# Fitting a nanobody to a protochlorophyllide reductase domain

How does a binder grip a surface that is both oily and charged? On this target, a light-independent protochlorophyllide reductase subunit B-like C-terminal domain-containing protein from Pseudomonadota, a hydrophobic loop lies beside helices rich in lysine. Covering nonpolar side chains is generally favorable, but a charge stripped of its water needs a new partner.

The target sequence is: MPEKQLETAGAEAGDTATLDAPTDAPTWTPDAEQELKKIPFFVRGKVKRNTERFAQARGDREITVETLYDAKAHYSA

The starting nanobody is: QVQLQESGGGLVQAGGSLRLSCTASGRTSSIYFVGWFRQAPGKDREFVAAILWSSGITDNAGSVKGRFTISRDNAKNTVYLQMNSLKPEDTAVYYCAAADKRKGNGFFGYDYWGQGTQVTVSS

All structures and binding changes here are computed by a model, and none is measured. Residues are numbered sequentially along each chain, without an antibody numbering scheme, and CDR1 to CDR3 are the nanobody's binding loops. Each mutant is made from the best design so far and compared with it.

## Contacts across the three CDRs

The binder's A50, in CDR2, rests on the target's P40 and F42, while F107, in CDR3, lies against the target's V47, N50, A71, K72 and Y75. Would you agree that A50I with F107L gives a better predicted binder?

Disagree; it is predicted to bind far worse, and the model cannot place it reliably. Isoleucine may crowd the target's loop, or leucine may cover less of the helices than a ring does. The pair leaves either edit's share unknown.

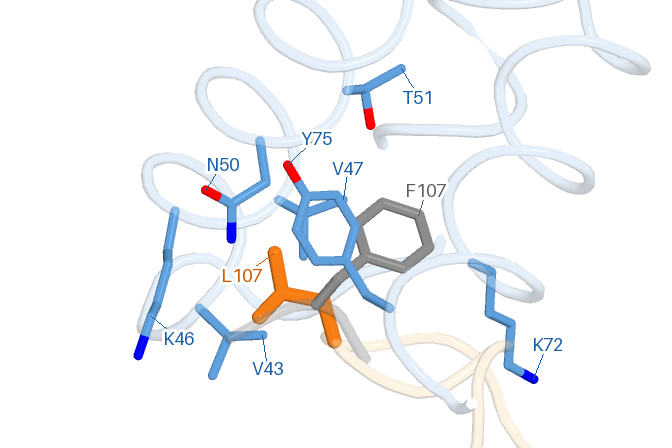
F107L on the earlier design's pose near the target's V47, N50, K72 and Y75, with the old side chain gray, the new one orange and target residues blue. Each close-up shows one of several predicted models, with close polar atoms joined by dashes; the text goes by what most predictions agree on, which may be fewer bonds.

In CDR1, the binder's F33 touches the target's P40, F42 and V43. Is predicted binding worse or better with F33H?

Worse, and no dependable pose emerges. Histidine keeps a flat ring but is smaller and more polar, which probably suits these three nonpolar partners less well.

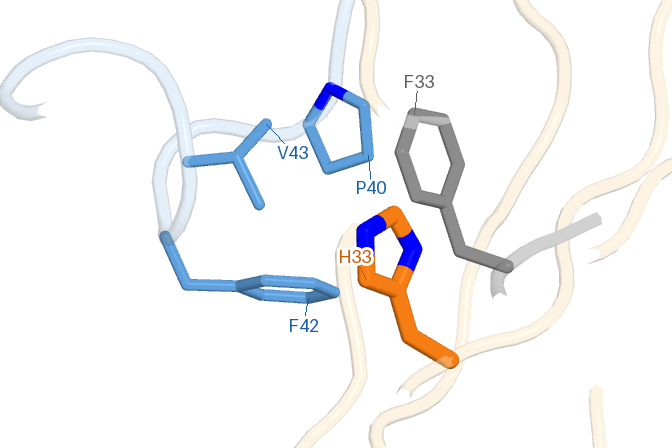
F33H beside the target's P40, F42 and V43.

The binder's G109, in CDR3, only grazes the target's K72. Does G109K damage predicted binding?

It does; binding is expected to suffer, and the mutant's position is uncertain. A long, positive side chain may be unwelcome beside the target's lysine, or the loop may need glycine's flexibility.

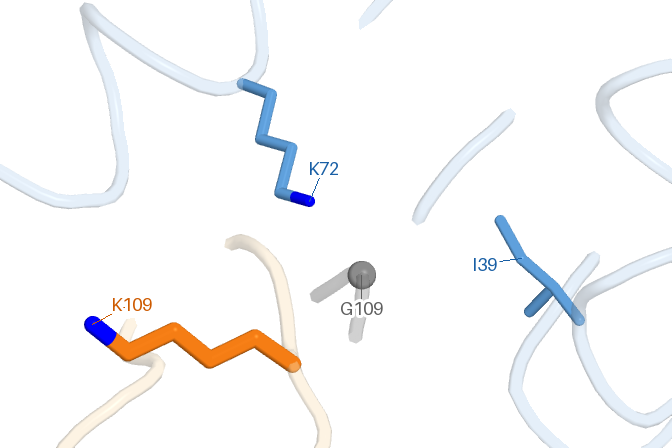
G109K with the target's I39 and K72.

F33W puts a larger ring where the binder's F33 meets the target's P40, F42 and V43. Would you agree that this mutant is a better predicted binder?

Disagree; it is predicted to bind worse, with no trustworthy pose. Tryptophan offers more surface, but perhaps more than this spot can hold.

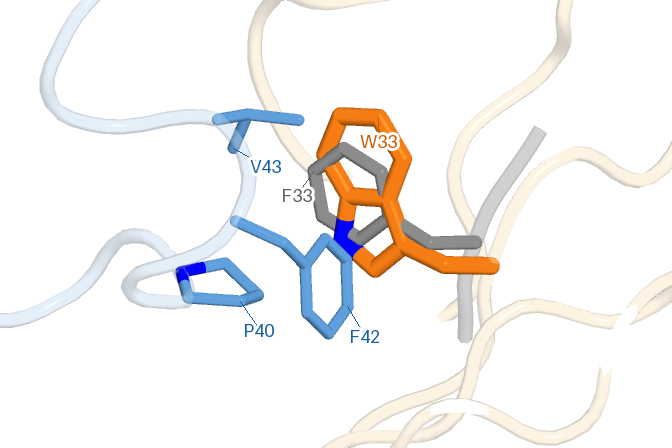
F33W against the target's P40, F42 and V43.

F33L offers those same target residues a branched, nonaromatic side chain. Is computed binding worse or better?

Worse, and the placement is again unclear. Since histidine, tryptophan and leucine all fall short, the site seems to favor phenylalanine's combination of size, flatness and nonpolar character. The starting nanobody remains the best design so far.

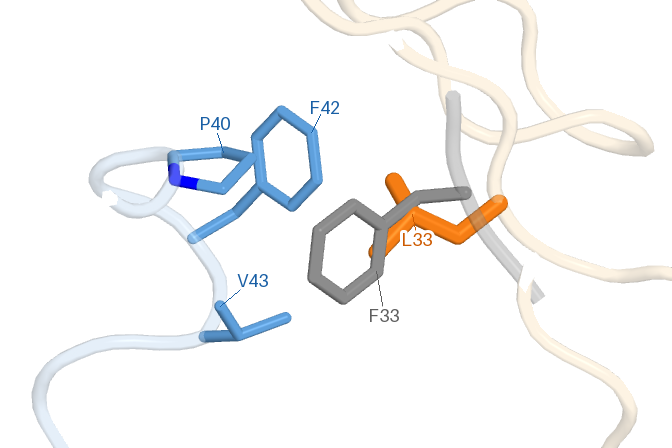
F33L near the target's P40, F42 and V43.

## CDR3 along the helices

The binder's G104 brushes the target's Y75 and S76. Does G104R harm predicted binding?

It doesn't; predicted binding is about the same, and the edit is not kept. The arginine makes no lasting contact with the target, so it may simply point into water.

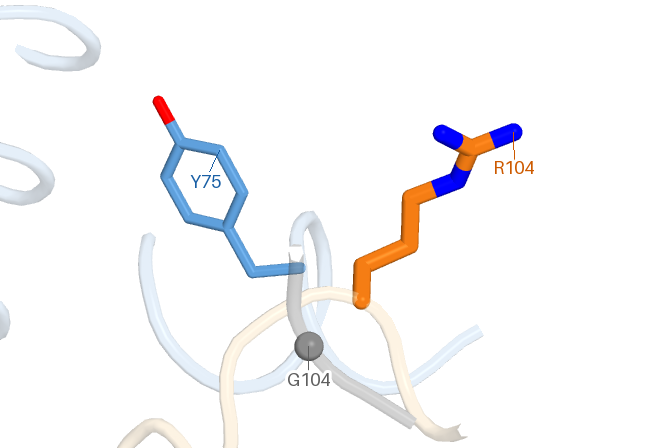
G104R near the target's Y75, with the old binder laid onto the new pose.

The binder's K103 has no consistent target partner, and N105 just reaches the target's Y75. Would you agree that K103Y with N105D improves predicted binding?

Agree, it is predicted to bind better, and both edits enter the best design so far. D105 forms a salt bridge with the target's K46, while Y103 lightly touches the target's K72 and S76. The binder's F108 gains contact with the target's E35, L36 and K38, although I57 loses the target's F41 and F107 loses V47. Removing a positive charge and adding a negative one plausibly suits this lysine-rich face, but neither edit can be credited alone.

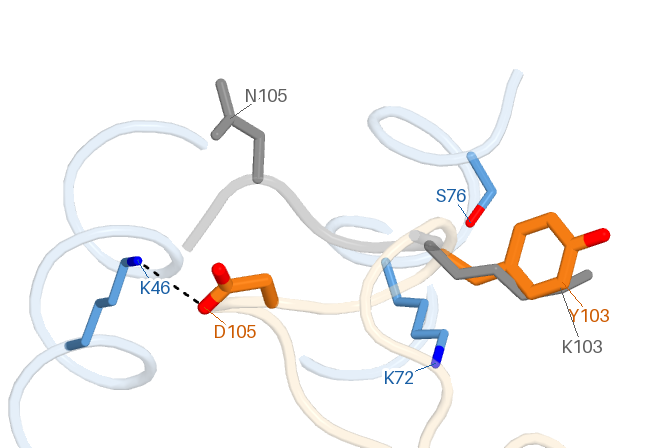
K103Y and N105D with the target's K46, K72 and S76, the old binder laid onto the new pose.

The binder's F107 now sits against the target's N50, A71, K72 and Y75. Is modelled binding worse or better with F107W?

Far worse. Tryptophan keeps N50 and Y75 but loses A71 and K72. The binder's F108 trades the target's E35 and L36 for V47, and I57 comes off the target's F42. The larger ring apparently cannot sit as phenylalanine does and shifts its neighbors.

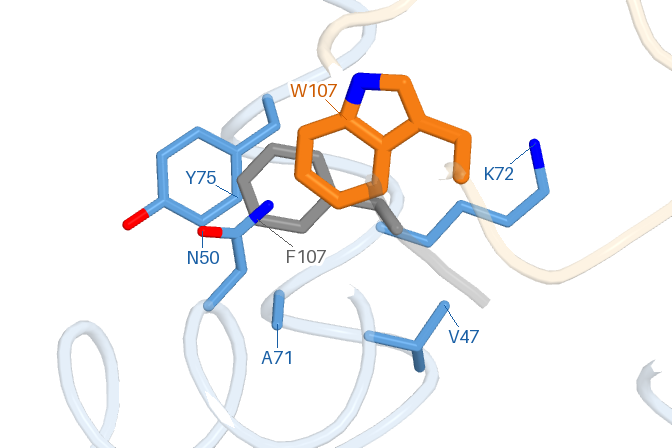
F107W among the target's V47, N50, A71, K72 and Y75.

With F107 back against those helices, the binder's Y110 hydrogen-bonds to the backbone of the target's K38 and leans on I39. Do F107Y and Y110G together damage predicted binding?

They do; it suffers greatly, and the model finds no convincing arrangement. Glycine gives up the whole side chain at 110, while tyrosine brings a hydroxyl that may not fit at 107. Either could be responsible.

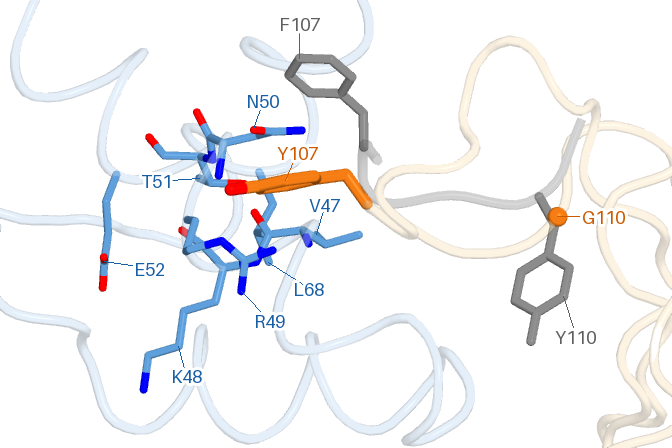
F107Y and Y110G on the earlier design's pose, with target residues including V47, N50 and L68.

## Glycine positions in CDR2 and CDR3

In CDR2, the binder's L52 presses against the target's F42. Would you agree that L52G makes a better predicted binder?

Agree, it is expected to bind better, and L52G is carried forward. Glycine hardly touches F42, so the contacts do not explain the gain. Removing the side chain may relieve crowding or let CDR2 settle differently.

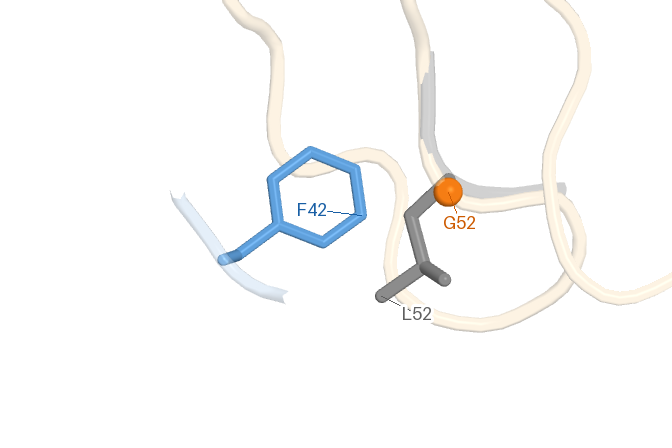
L52G beside the target's F42.

The binder's G52 now skims the target's F42, and the backbone of G106, in CDR3, hydrogen-bonds to the target's N50. Is predicted binding worse or better with G52L and G106N?

Far worse. L52 regains F42, and N106 lies against the target's Y75, while the backbone bond to N50 passes to the binder's D105. The binder's F107 and F108 both pick up the target's V47, but F107 loses N50, F33 loses I39 and I57 loses F42. Restoring leucine undoes the previous gain, and the size of the drop suggests that asparagine also upsets the seating of CDR3.

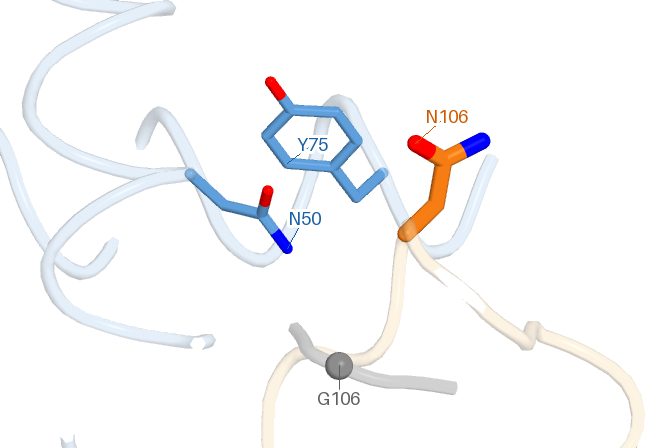
G106N with the target's N50 and Y75, the old binder laid onto the new pose.

The binder's G109 lies at the edge of the target's I39 and K72, next to Y110 with its hold on the K38 backbone and I39. Do G109Y and Y110D damage predicted binding?

They do, severely, and no pose is well supported. A ring at 109 may lack room, as lysine perhaps did. Aspartate at 110 can neither cover I39 nor donate a hydrogen bond as tyrosine does. The two effects cannot be separated here.

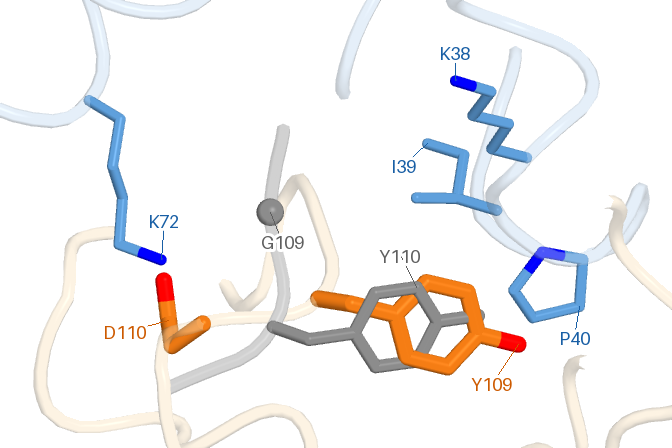
G109Y and Y110D on the earlier design's pose, near the target's K38, I39, P40 and K72.

## CDR3 near the target's K38 and K72

At this stage, the binder's G104 makes no regular contact with the target. Would you agree that the G104S mutant is a better predicted binder?

Agree, it is predicted to bind better and becomes the best design so far. S104 hydrogen-bonds to the target's K72. A short side chain with a hydroxyl seems well placed to partner this lysine, which arginine did not do in the earlier background.

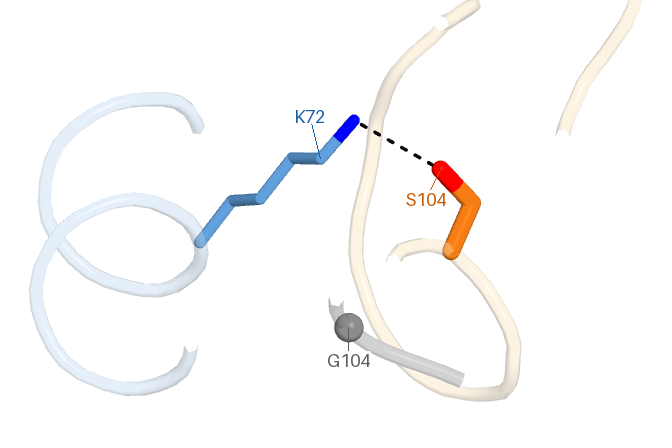
G104S with the target's K72.

The binder's Y110 still bonds to the backbone of the target's K38 and contacts I39. Is computed binding worse or better with Y110F?

Far worse, and the model loses confidence in the pose. Only the hydroxyl is removed, which suggests that it supplies the backbone hydrogen bond and that the ring alone is insufficient. Its loss may also help explain the results of the pairs containing Y110G and Y110D.

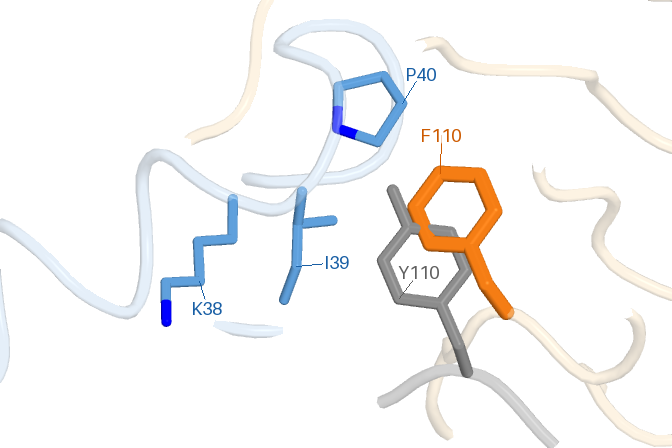
Y110F beside the target's K38, I39 and P40.

In CDR3, the binder's D111 forms a salt bridge with the target's K72. Does D111Y damage predicted binding?

It does; the expected loss is large, and the binding position is left in doubt. Tyrosine removes the negative charge and adds bulk, probably depriving K72 of an important partner.

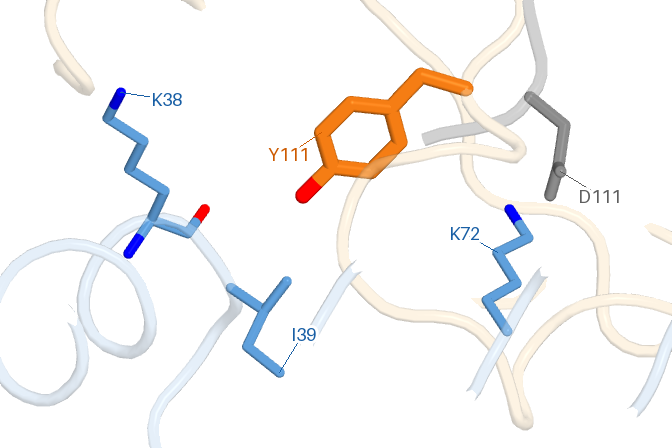
D111Y on the earlier design's pose, with the target's K38, I39 and K72.

## CDR2 against the hydrophobic loop

The binder's I57 rests on the target's F41 and F42, which T58 only brushes. Would you agree that I57F with T58M gives a better predicted binder?

Disagree; the prediction is about equal, and neither edit is kept. F57 contacts F42 but not F41, and M58 stays at the fringe of both. The added bulk appears to bring no useful extra packing, though opposite effects could cancel.

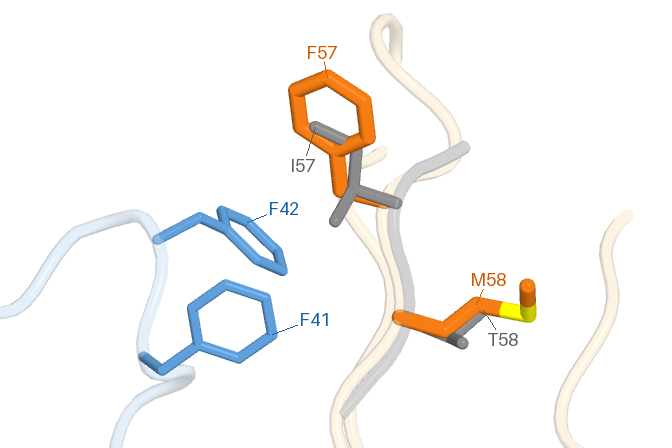
I57F and T58M beside the target's F41 and F42.

The binder's G52 makes only faint contact with the target's F42. Is predicted binding worse or better with G52R?

Far worse. Arginine lies against F42, and the binder's F33 gains contact with that ring too, but I57 loses the target's F41. Leucine and arginine both touch F42 more than glycine does and both fare worse, suggesting that bulk here hinders the wider fit. Arginine's charge may add to the cost.

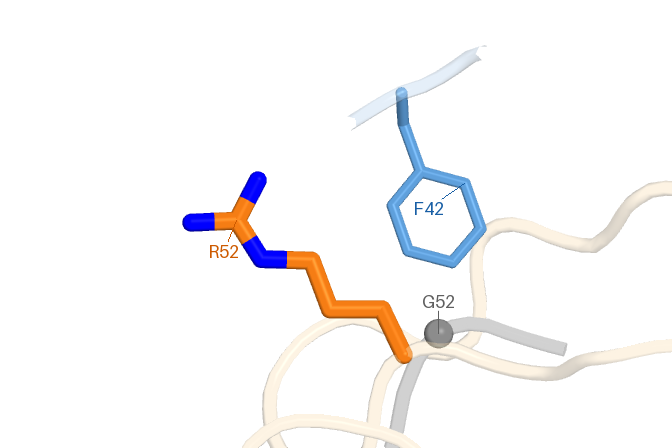
G52R against the target's F42.

## The whole interface

The best design overall carries L52G, K103Y, G104S and N105D. It is predicted to bind far better than the starting nanobody, and its modelled interface is confident.

Its sequence is: QVQLQESGGGLVQAGGSLRLSCTASGRTSSIYFVGWFRQAPGKDREFVAAIGWSSGITDNAGSVKGRFTISRDNAKNTVYLQMNSLKPEDTAVYYCAAADKRYSDGFFGYDYWGQGTQVTVSS

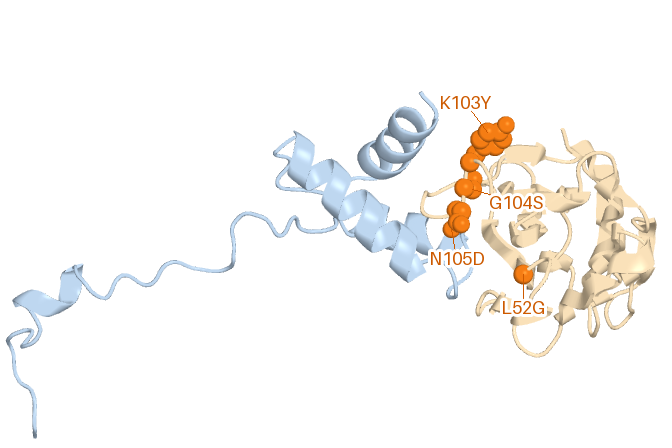
The whole final complex, with the target pale blue, the binder pale orange and side chains that differ from the start as orange spheres.

What does this target want from a binder? On its hydrophobic loop, the predictions favor phenylalanine at binder position 33, covering the target's I39, P40 and V43, and glycine at 52. The binder's Y32, A50 and I57 complete that packing, while D59 bonds to the target's F41 backbone and pairs with R44, though it is never edited.

Along the helices, the predictions favor phenylalanine at binder position 107, against the target's N50, A71, K72 and Y75, and tyrosine at 110, reaching the K38 backbone. The binder's F108, also unedited, spans target residues from E35 to I39 as well as L68 and Y69, and the framework's F37 and F47 meet the target's K38. Short polar or acidic side chains suit the lysines: the binder's S104 and D111 partner K72, and D105, introduced together with Y103, partners K46.

The predictions also favor keeping glycine at binder positions 109 and, less certainly, 106. They weigh against bulk at 52, tryptophan at 33 or 107, histidine or leucine at 33, and the loss of the hydroxyl at 110 or the acid at 111.